The target is zinc finger BED domain-containing protein 4-like, from Hydra vulgaris.

Target sequence: MLESWEINAPRRHILFKDSAANMSLGSKLIQISSVHCAIHLLQLVIKDAVLSQILVIDLLAKARQIVGHFNHSSKACTEFKLLQQQQNENTPLLLVQDVPTRWDSAYLMLERLQKLKRAVQMYLADHNELPTFASNDWKLIENLLYVLKPFYELTNAMSSEICSLSTVVPNICTLQRFLSKTDQKDDAVQITKQLIKPLNKRFFSHDNLNITD

Starting minibinder sequence: NDDVDILRALLALIAMGREAARHLKSHGRIVEELERSLDEAEEHVKESYPDAYEEIQEEERRRRS

Computed backbone of the complex, before any changes:
Amino acid sequence: MLESWEINAPRRHILFKDSAANMSLGSKLIQISSVHCAIHLLQLVIKDAVLSQILVIDLLAKARQIVGHFNHSSKACTEFKLLQQQQNENTPLLLVQDVPTRWDSAYLMLERLQKLKRAVQMYLADHNELPTFASNDWKLIENLLYVLKPFYELTNAMSSEICSLSTVVPNICTLQRFLSKTDQKDDAVQITKQLIKPLNKRFFSHDNLNITD
Amino acid sequence: NDDVDILRALLALIAMGREAARHLKSHGRIVEELERSLDEAEEHVKESYPDAYEEIQEEERRRRS
Repeated sequence: MLESWEINAPRRHILFKDSAANMSLGSKLIQISSVHCAIHLLQLVIKDAVLSQILVIDLLAKARQIVGHFNHSSKACTEFKLLQQQQNENTPLLLVQDVPTRWDSAYLMLERLQKLKRAVQMYLADHNELPTFASNDWKLIENLLYVLKPFYELTNAMSSEICSLSTVVPNICTLQRFLSKTDQKDDAVQITKQLIKPLNKRFFSHDNLNITD
Repeated sequence: NDDVDILRALLALIAMGREAARHLKSHGRIVEELERSLDEAEEHVKESYPDAYEEIQEEERRRRS
């Protein structure tokens, strides 16, 4: 009878639960909580580690300026749709504005820009009042989309209710506990510990938020 | 170097995604799809930043010796 020690989830459960049915239910609840915890922490790391990079900040500022141009000009939108039709696009699309504090909206803005890259490049070539995307800018867009896509899809697959404050504190505590038990030589663990420090300060700055599950 | 800095951040996020996959034991199909997507992302960033990738690999070799 050893079912209970497969609990490597961020939250610990007491080994002496009553029955196999109760242990199975408890294991299911731990697994659901662990998934939400991992997804939420990854989303916070995306914001603090990747979106904080100067190249990404500058890229997003440029993208917002270009997308914002279309939000304030119906003539620009009409011209942009015509360019897409000249490129054999039967259902022209508009660009999508992000919400600056939400990484998933930034992902969608960049995804739409990349999808319409050819039309965007043609429009910008004729409109020198707007900034342009250099080849390195398009390379960064493509790499951001490749790396962020699995997290975007995972978040959508698991649920839309990840961002509540009551979820954030337990998730950070769980990740801290997990990282304390992991080999200190692992580079990914050390990088994660450094990236978590600002999150700890933002949501709690105290010594007693360790795991009490 | 800005390319090294962004590649380091992207590789760190990939590594954290792999760690998260190890803890998602009960979601086999989702884990397989996540790991596949992370493999594709890692291959793509290596191809996009080859000089930065070599620099990071040299740092790893020096740190281990």

All structures and binding outcomes here come from computational prediction, and none has been measured.

Is the A20L variant predicted to be a poorer binder than the starting design? No, a better one, and it becomes the baseline. The binder's A20, in helix 1, makes no lasting contact, whereas leucine packs against the target's L154. The pose shifts, and the binder's L34 gains contact with the target's P150. The longer nonpolar side chain probably reaches a hydrophobic surface that alanine is too short to cover.

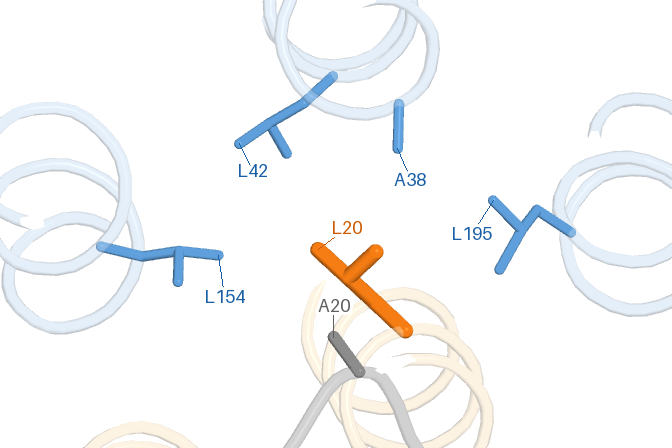
A20L near the target's A38, L42, L154 and L195, with the old side chain gray, the new one orange and target residues blue. Each close-up shows one of several predicted models, with close polar atoms joined by dashes; the text follows the consensus of the predictions, so the two can differ.

Is the variant carrying D2G and I14A predicted to be affinity-enhancing, affinity-reducing or neutral? Strongly affinity-reducing, so the baseline stays. Both substitutions lie in the binder's helix 1, where D2 rests against the target's L55 and I14 against its V147. The variant has no reliable pose from which to read new contacts. Shortening both side chains plausibly removes useful packing, and glycine may loosen the helix, but their effects cannot be separated.

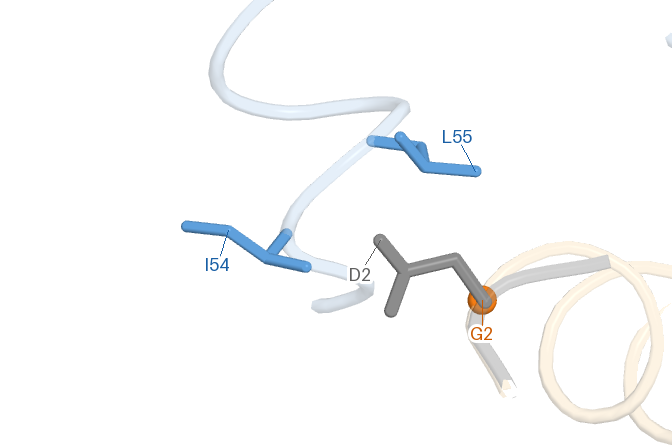
D2G beside the target's I54 and L55, with the variant laid onto the earlier design's pose.

True or false: H23M strengthens predicted binding? False; it gets weaker, and the baseline is kept. The binder's H23, in helix 1, lies against the target's Q194. In a shifted pose, methionine meets the target's S34, V35 and A38 instead. The binder's H44 gains a hydrogen bond to the target's E142, while its A9 leaves the target's Q53. These exchanges do not clearly explain the loss, though the position may prefer a polar side chain.

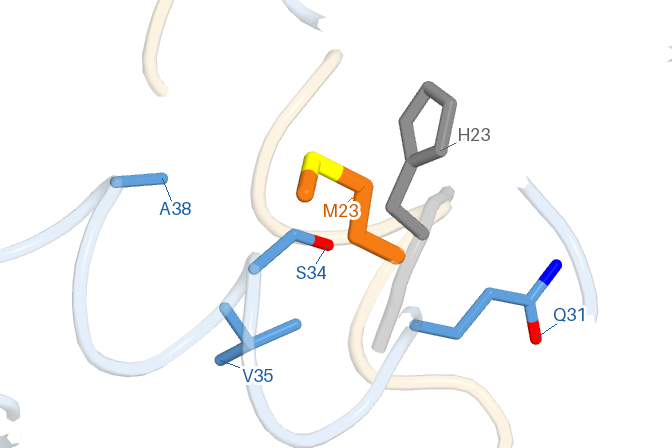
H23M with the target's Q31, S34, V35 and A38, the old binder laid onto the new pose.

Could you say whether the binder is expected to attach better after I14Q? No, it attaches far less well in the prediction, and the substitution is dropped. The binder's I14 packs against the target's V147, but with glutamine no dependable pose emerges. A polar amide is a poor partner for valine, so this helix 1 position probably needs a substantial hydrophobic side chain. That would also fit the earlier result involving alanine.

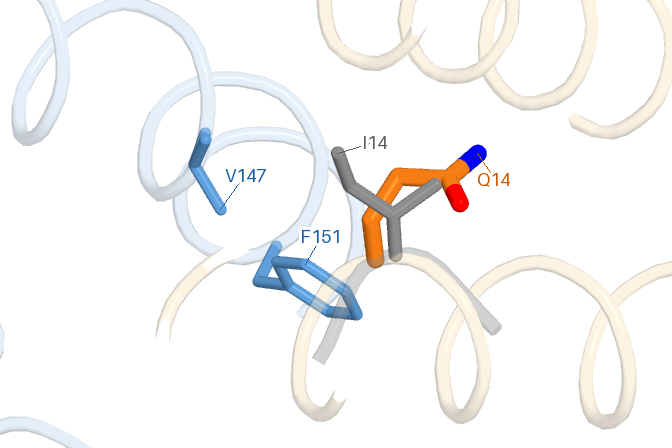
I14Q near the target's V147 and F151, with the variant laid onto the earlier design's pose.

Does Y49M strengthen modelled binding? No, it gets weaker, leaving the baseline in place. From the loop after helix 2, the binder's Y49 lies against the target's K139 and N143, while methionine only grazes N143. The pose moves, and the binder's S48 loses its packing and backbone hydrogen bond with the target's K139, although its H44 gains a hydrogen bond to the target's N143. The broad, rigid ring may steady this end of the interface better than a flexible chain can.

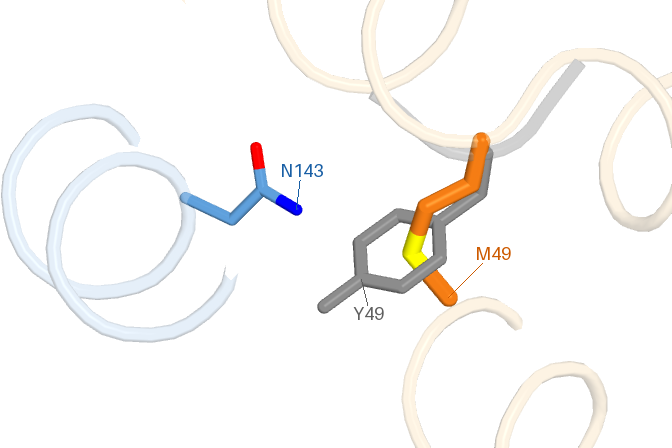
Y49M beside the target's N143, with the old binder laid onto the new pose.

Is predicted binding gained or reduced with R29Y? Gained, by a large margin, and the substitution joins A20L in the baseline. The binder's R29, in the loop between helices 1 and 2, has no consistent partner, whereas tyrosine packs against the target's L15. The pose shifts, and the binder's H23 forms a hydrogen bond with the target's S34. An aromatic ring likely suits this nonpolar stretch of target loop better than a charged arginine does.

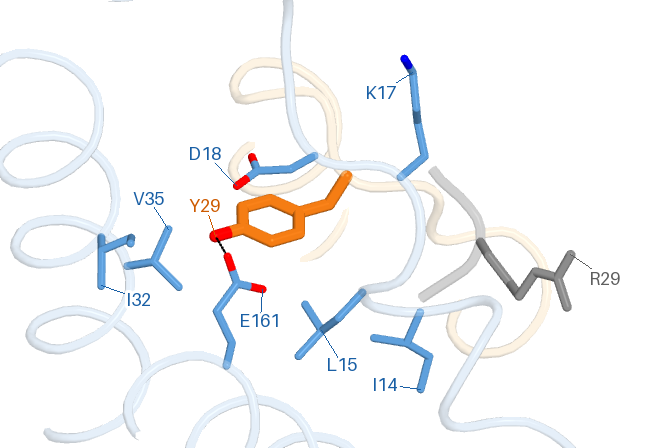
R29Y among the target's I14, L15, V35 and E161, with the old binder laid onto the new pose.

Is the E33P variant predicted to be a poorer binder than the baseline? No, an equivalent one, and it is not adopted. The binder's E33, early in helix 2, leans on the target's H13, while proline just brushes the target's I14. The binder's A12 also picks up the target's F203. The glutamate contact seems dispensable, and proline may be tolerated because a helix's first turn needs no backbone amide hydrogen to hold it together.

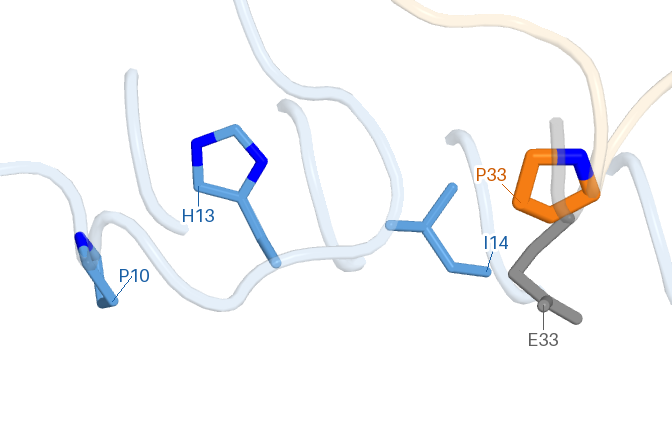
E33P near the target's P10, H13 and I14.

How would you classify the predicted effect of G28L with I30W on affinity? Strongly affinity-reducing, so neither is kept. In the binder's first loop, G28 skims the target's Q31, and I30 skims its H13, I14 and L15. Afterwards, in a shifted pose, leucine lightly touches the target's M158 and tryptophan packs against its L154.

Along helix 1, the binder's I6 trades the target's L55 and L140 for V56, its L13 loses the target's V50, and its L20 gains the target's L195. The added bulk may displace the helix, or the turn may need glycine's flexibility, but this candidate cannot tell us which substitution is responsible.

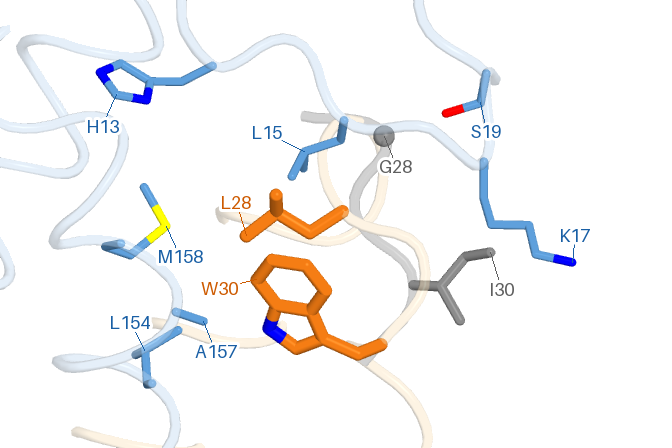
G28L and I30W near the target's H13, L15, L154 and M158.

True or false: L34E strengthens computed binding? False; it is essentially unchanged, and the baseline stands. The binder's L34, in helix 2, packs against the target's P150, which glutamate hardly reaches. Since trading a nonpolar contact for a charge makes so little difference, this position probably carries little of the interface.

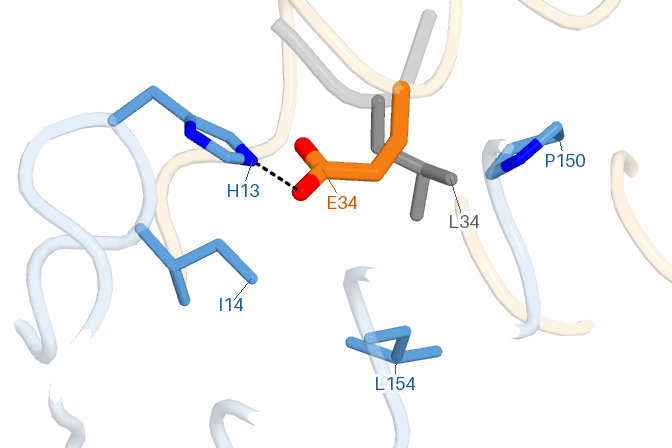
L34E near the target's H13, I14, P150 and L154.

After H44E, is the binder predicted to attach better than before? No, much less well, so histidine stays. The binder's H44, in helix 2, nestles against the target's E142, N143 and Y146. Glutamate keeps only the packing with Y146 and brings a negative charge close to E142. The binder's S48 also loses its backbone hydrogen bond to the target's K139. Repulsion between the two acids is a likely cause, compounded by the lost packing.

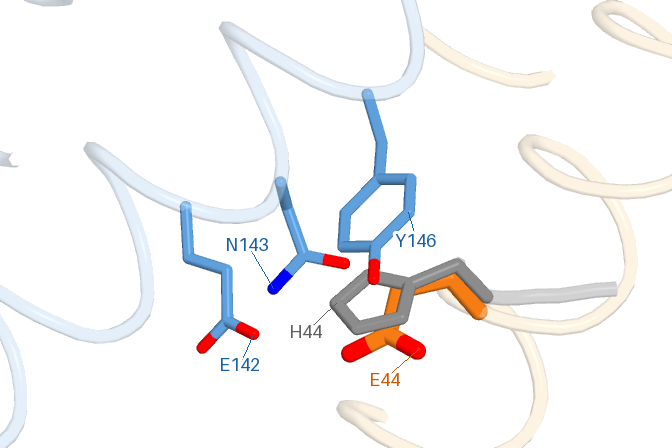
H44E facing the target's E142, N143 and Y146.

Does S48A strengthen predicted binding? No, it weakens it, and the baseline is unchanged. At the end of helix 2, the binder's S48 packs against the target's K139, bonds to it through the backbone, and forms a hydrogen bond with the target's N143. Alanine preserves both interactions with K139 but loses the bond to N143, which suggests that the serine hydroxyl matters. New contacts from the binder's R8, A12 and Y29, to the target's F203, L199 and I14 respectively, apparently do not compensate.

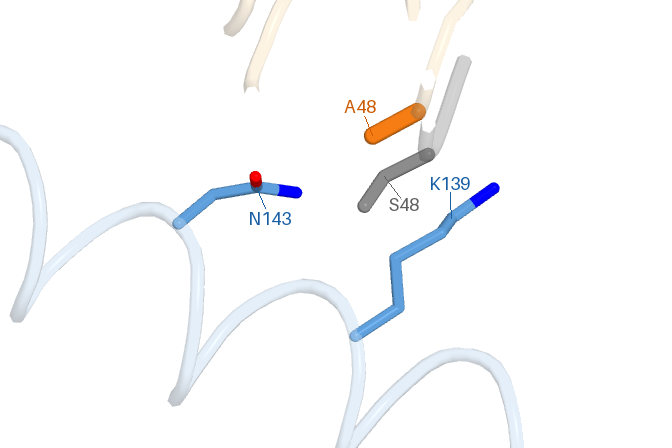
S48A beside the target's K139 and N143.

Is modelled binding gained or reduced with D5V and S48V together? Greatly reduced, and both are discarded. Binder position 5, in helix 1, only grazes the target's Q53 with either side chain. Valine at binder position 48 packs against the target's K139 and N143 but makes neither of serine's hydrogen bonds.

The binder's A41 also loses the target's Y146, while its Y29 gains the target's F16 and its H44 bonds to the target's N143. Given the alanine result, the missing serine is the likelier cause, though a share for D5V cannot be excluded.

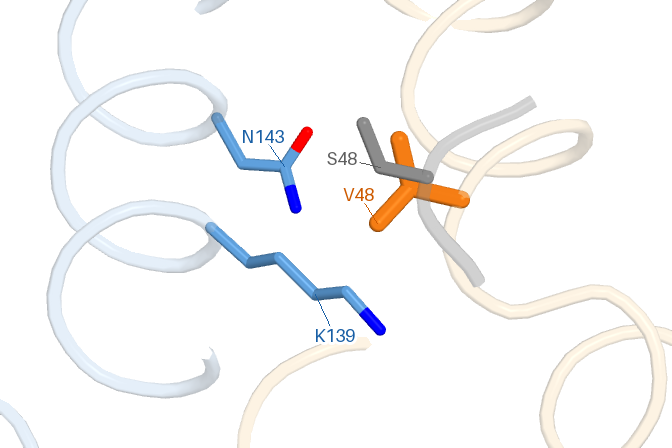
S48V beside the target's K139 and N143.

Is the variant with D5N and K25R predicted to be a poorer binder than the baseline? No, a better one, and both substitutions are carried forward. In the binder's helix 1, asparagine brushes the target's Q53 just as aspartate does, and neither lysine nor arginine at position 25 holds a lasting contact. The binder's A9 gains packing with the target's F203. The substituted residues' contacts do not explain the improvement, and neither can be credited alone.

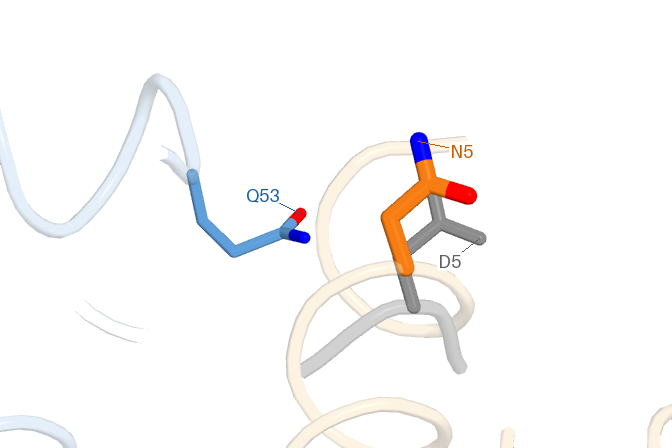
D5N beside the target's Q53.

Is L24D expected to enhance affinity, reduce it or be neutral? To reduce it, so the baseline holds. The binder's L24, in helix 1, packs against the target's V35 and L154, whereas aspartate meets the target's T167 in a shifted pose. The binder's M16 gains the target's F151, L175 and F178, but its R8 loses the target's R202, and its A9 loses the target's V50 and F203. A short, charged side chain probably cannot settle into leucine's hydrophobic site.

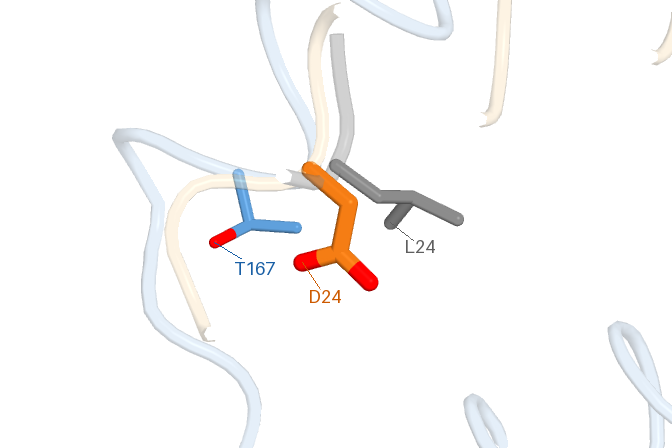
L24D beside the target's T167, with the old binder laid onto the new pose.

True or false: L24M strengthens predicted binding? False; it stays about the same, and leucine is retained. Methionine keeps the packing against the target's V35 and L154, and the binder's Y29 also reaches that valine. The binder's R8 and A9 lose the same contacts as with L24D, so those losses alone are unlikely to explain the aspartate result. Nonpolar character seems to matter more here than exact shape.

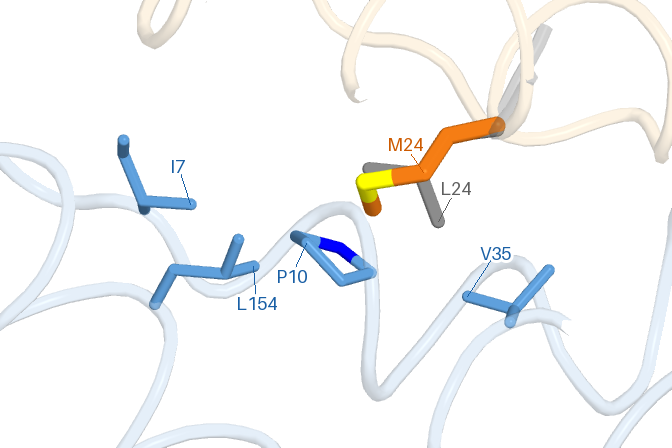
L24M near the target's I7, P10, V35 and L154.

Could you say whether the binder attaches better in the model after E33D? No, it is predicted to attach about as before, and glutamate stays. In this baseline the binder's E33 rests against the target's W5, while the shorter aspartate only skims the target's H13. The binder's R64 also comes near the target's like-charged K201. As with proline, the result suggests that little depends on this helix 2 side chain.

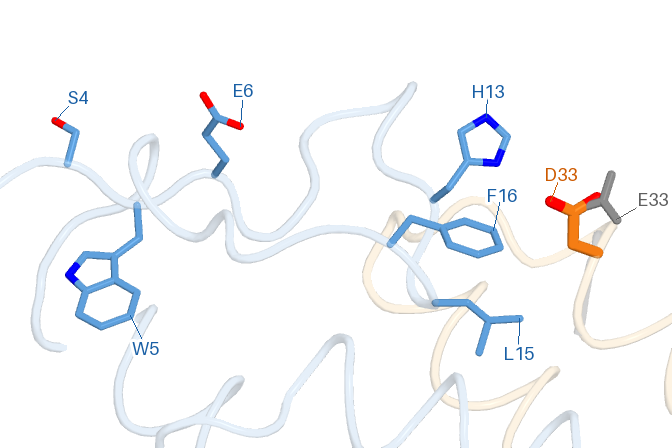
E33D near the target's W5, H13, L15 and F16.

The best design overall carries D5N, A20L, K25R and R29Y. It is predicted to bind far better than the starting design, with a confidently modelled interface.

Final sequence: NDDVNILRALLALIAMGRELARHLRSHGYIVEELERSLDEAEEHVKESYPDAYEEIQEEERRRRS

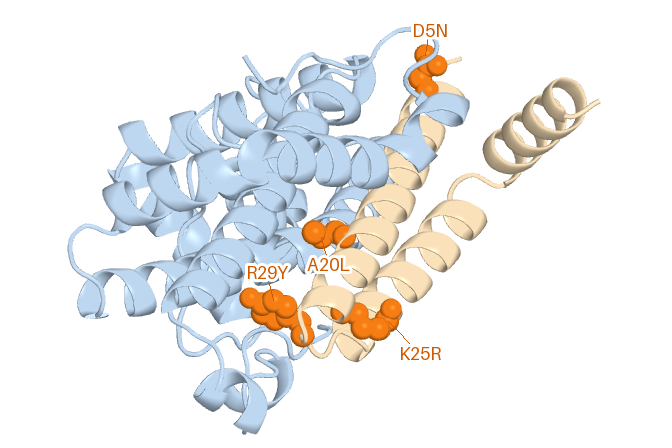
The whole final complex, with the target pale blue, the binder pale orange and side chains that differ from the start as orange spheres.

What does this target want from a binder? The predictions favor a hydrophobic face on helix 1, with isoleucine at 14 against the target's V147, leucine at 20 against its L154, and leucine or methionine at 24 against its V35 and L154. The binder's L10, L13, M16 and L38 add nonpolar contacts, though none is tested by substitution. Tyrosine is favored at loop position 29, where it finally lies against the target's I14 and M158.

The predictions also favor particular polar partners: the binder's H23 bonding to the target's S34, and the binder's H44, S48 and Y49 gathered around the target's K139, E142, N143 and Y146. N5 and R25 are favored as a pair, for unclear reasons, while binder positions 33 and 34 tolerate the changes tried.

They disfavor glutamine at binder position 14, aspartate at 24, an acid at 44 facing the target's E142, methionine at 23 or 49, loss of the hydroxyl at 48, and added bulk at 28 and 30 together.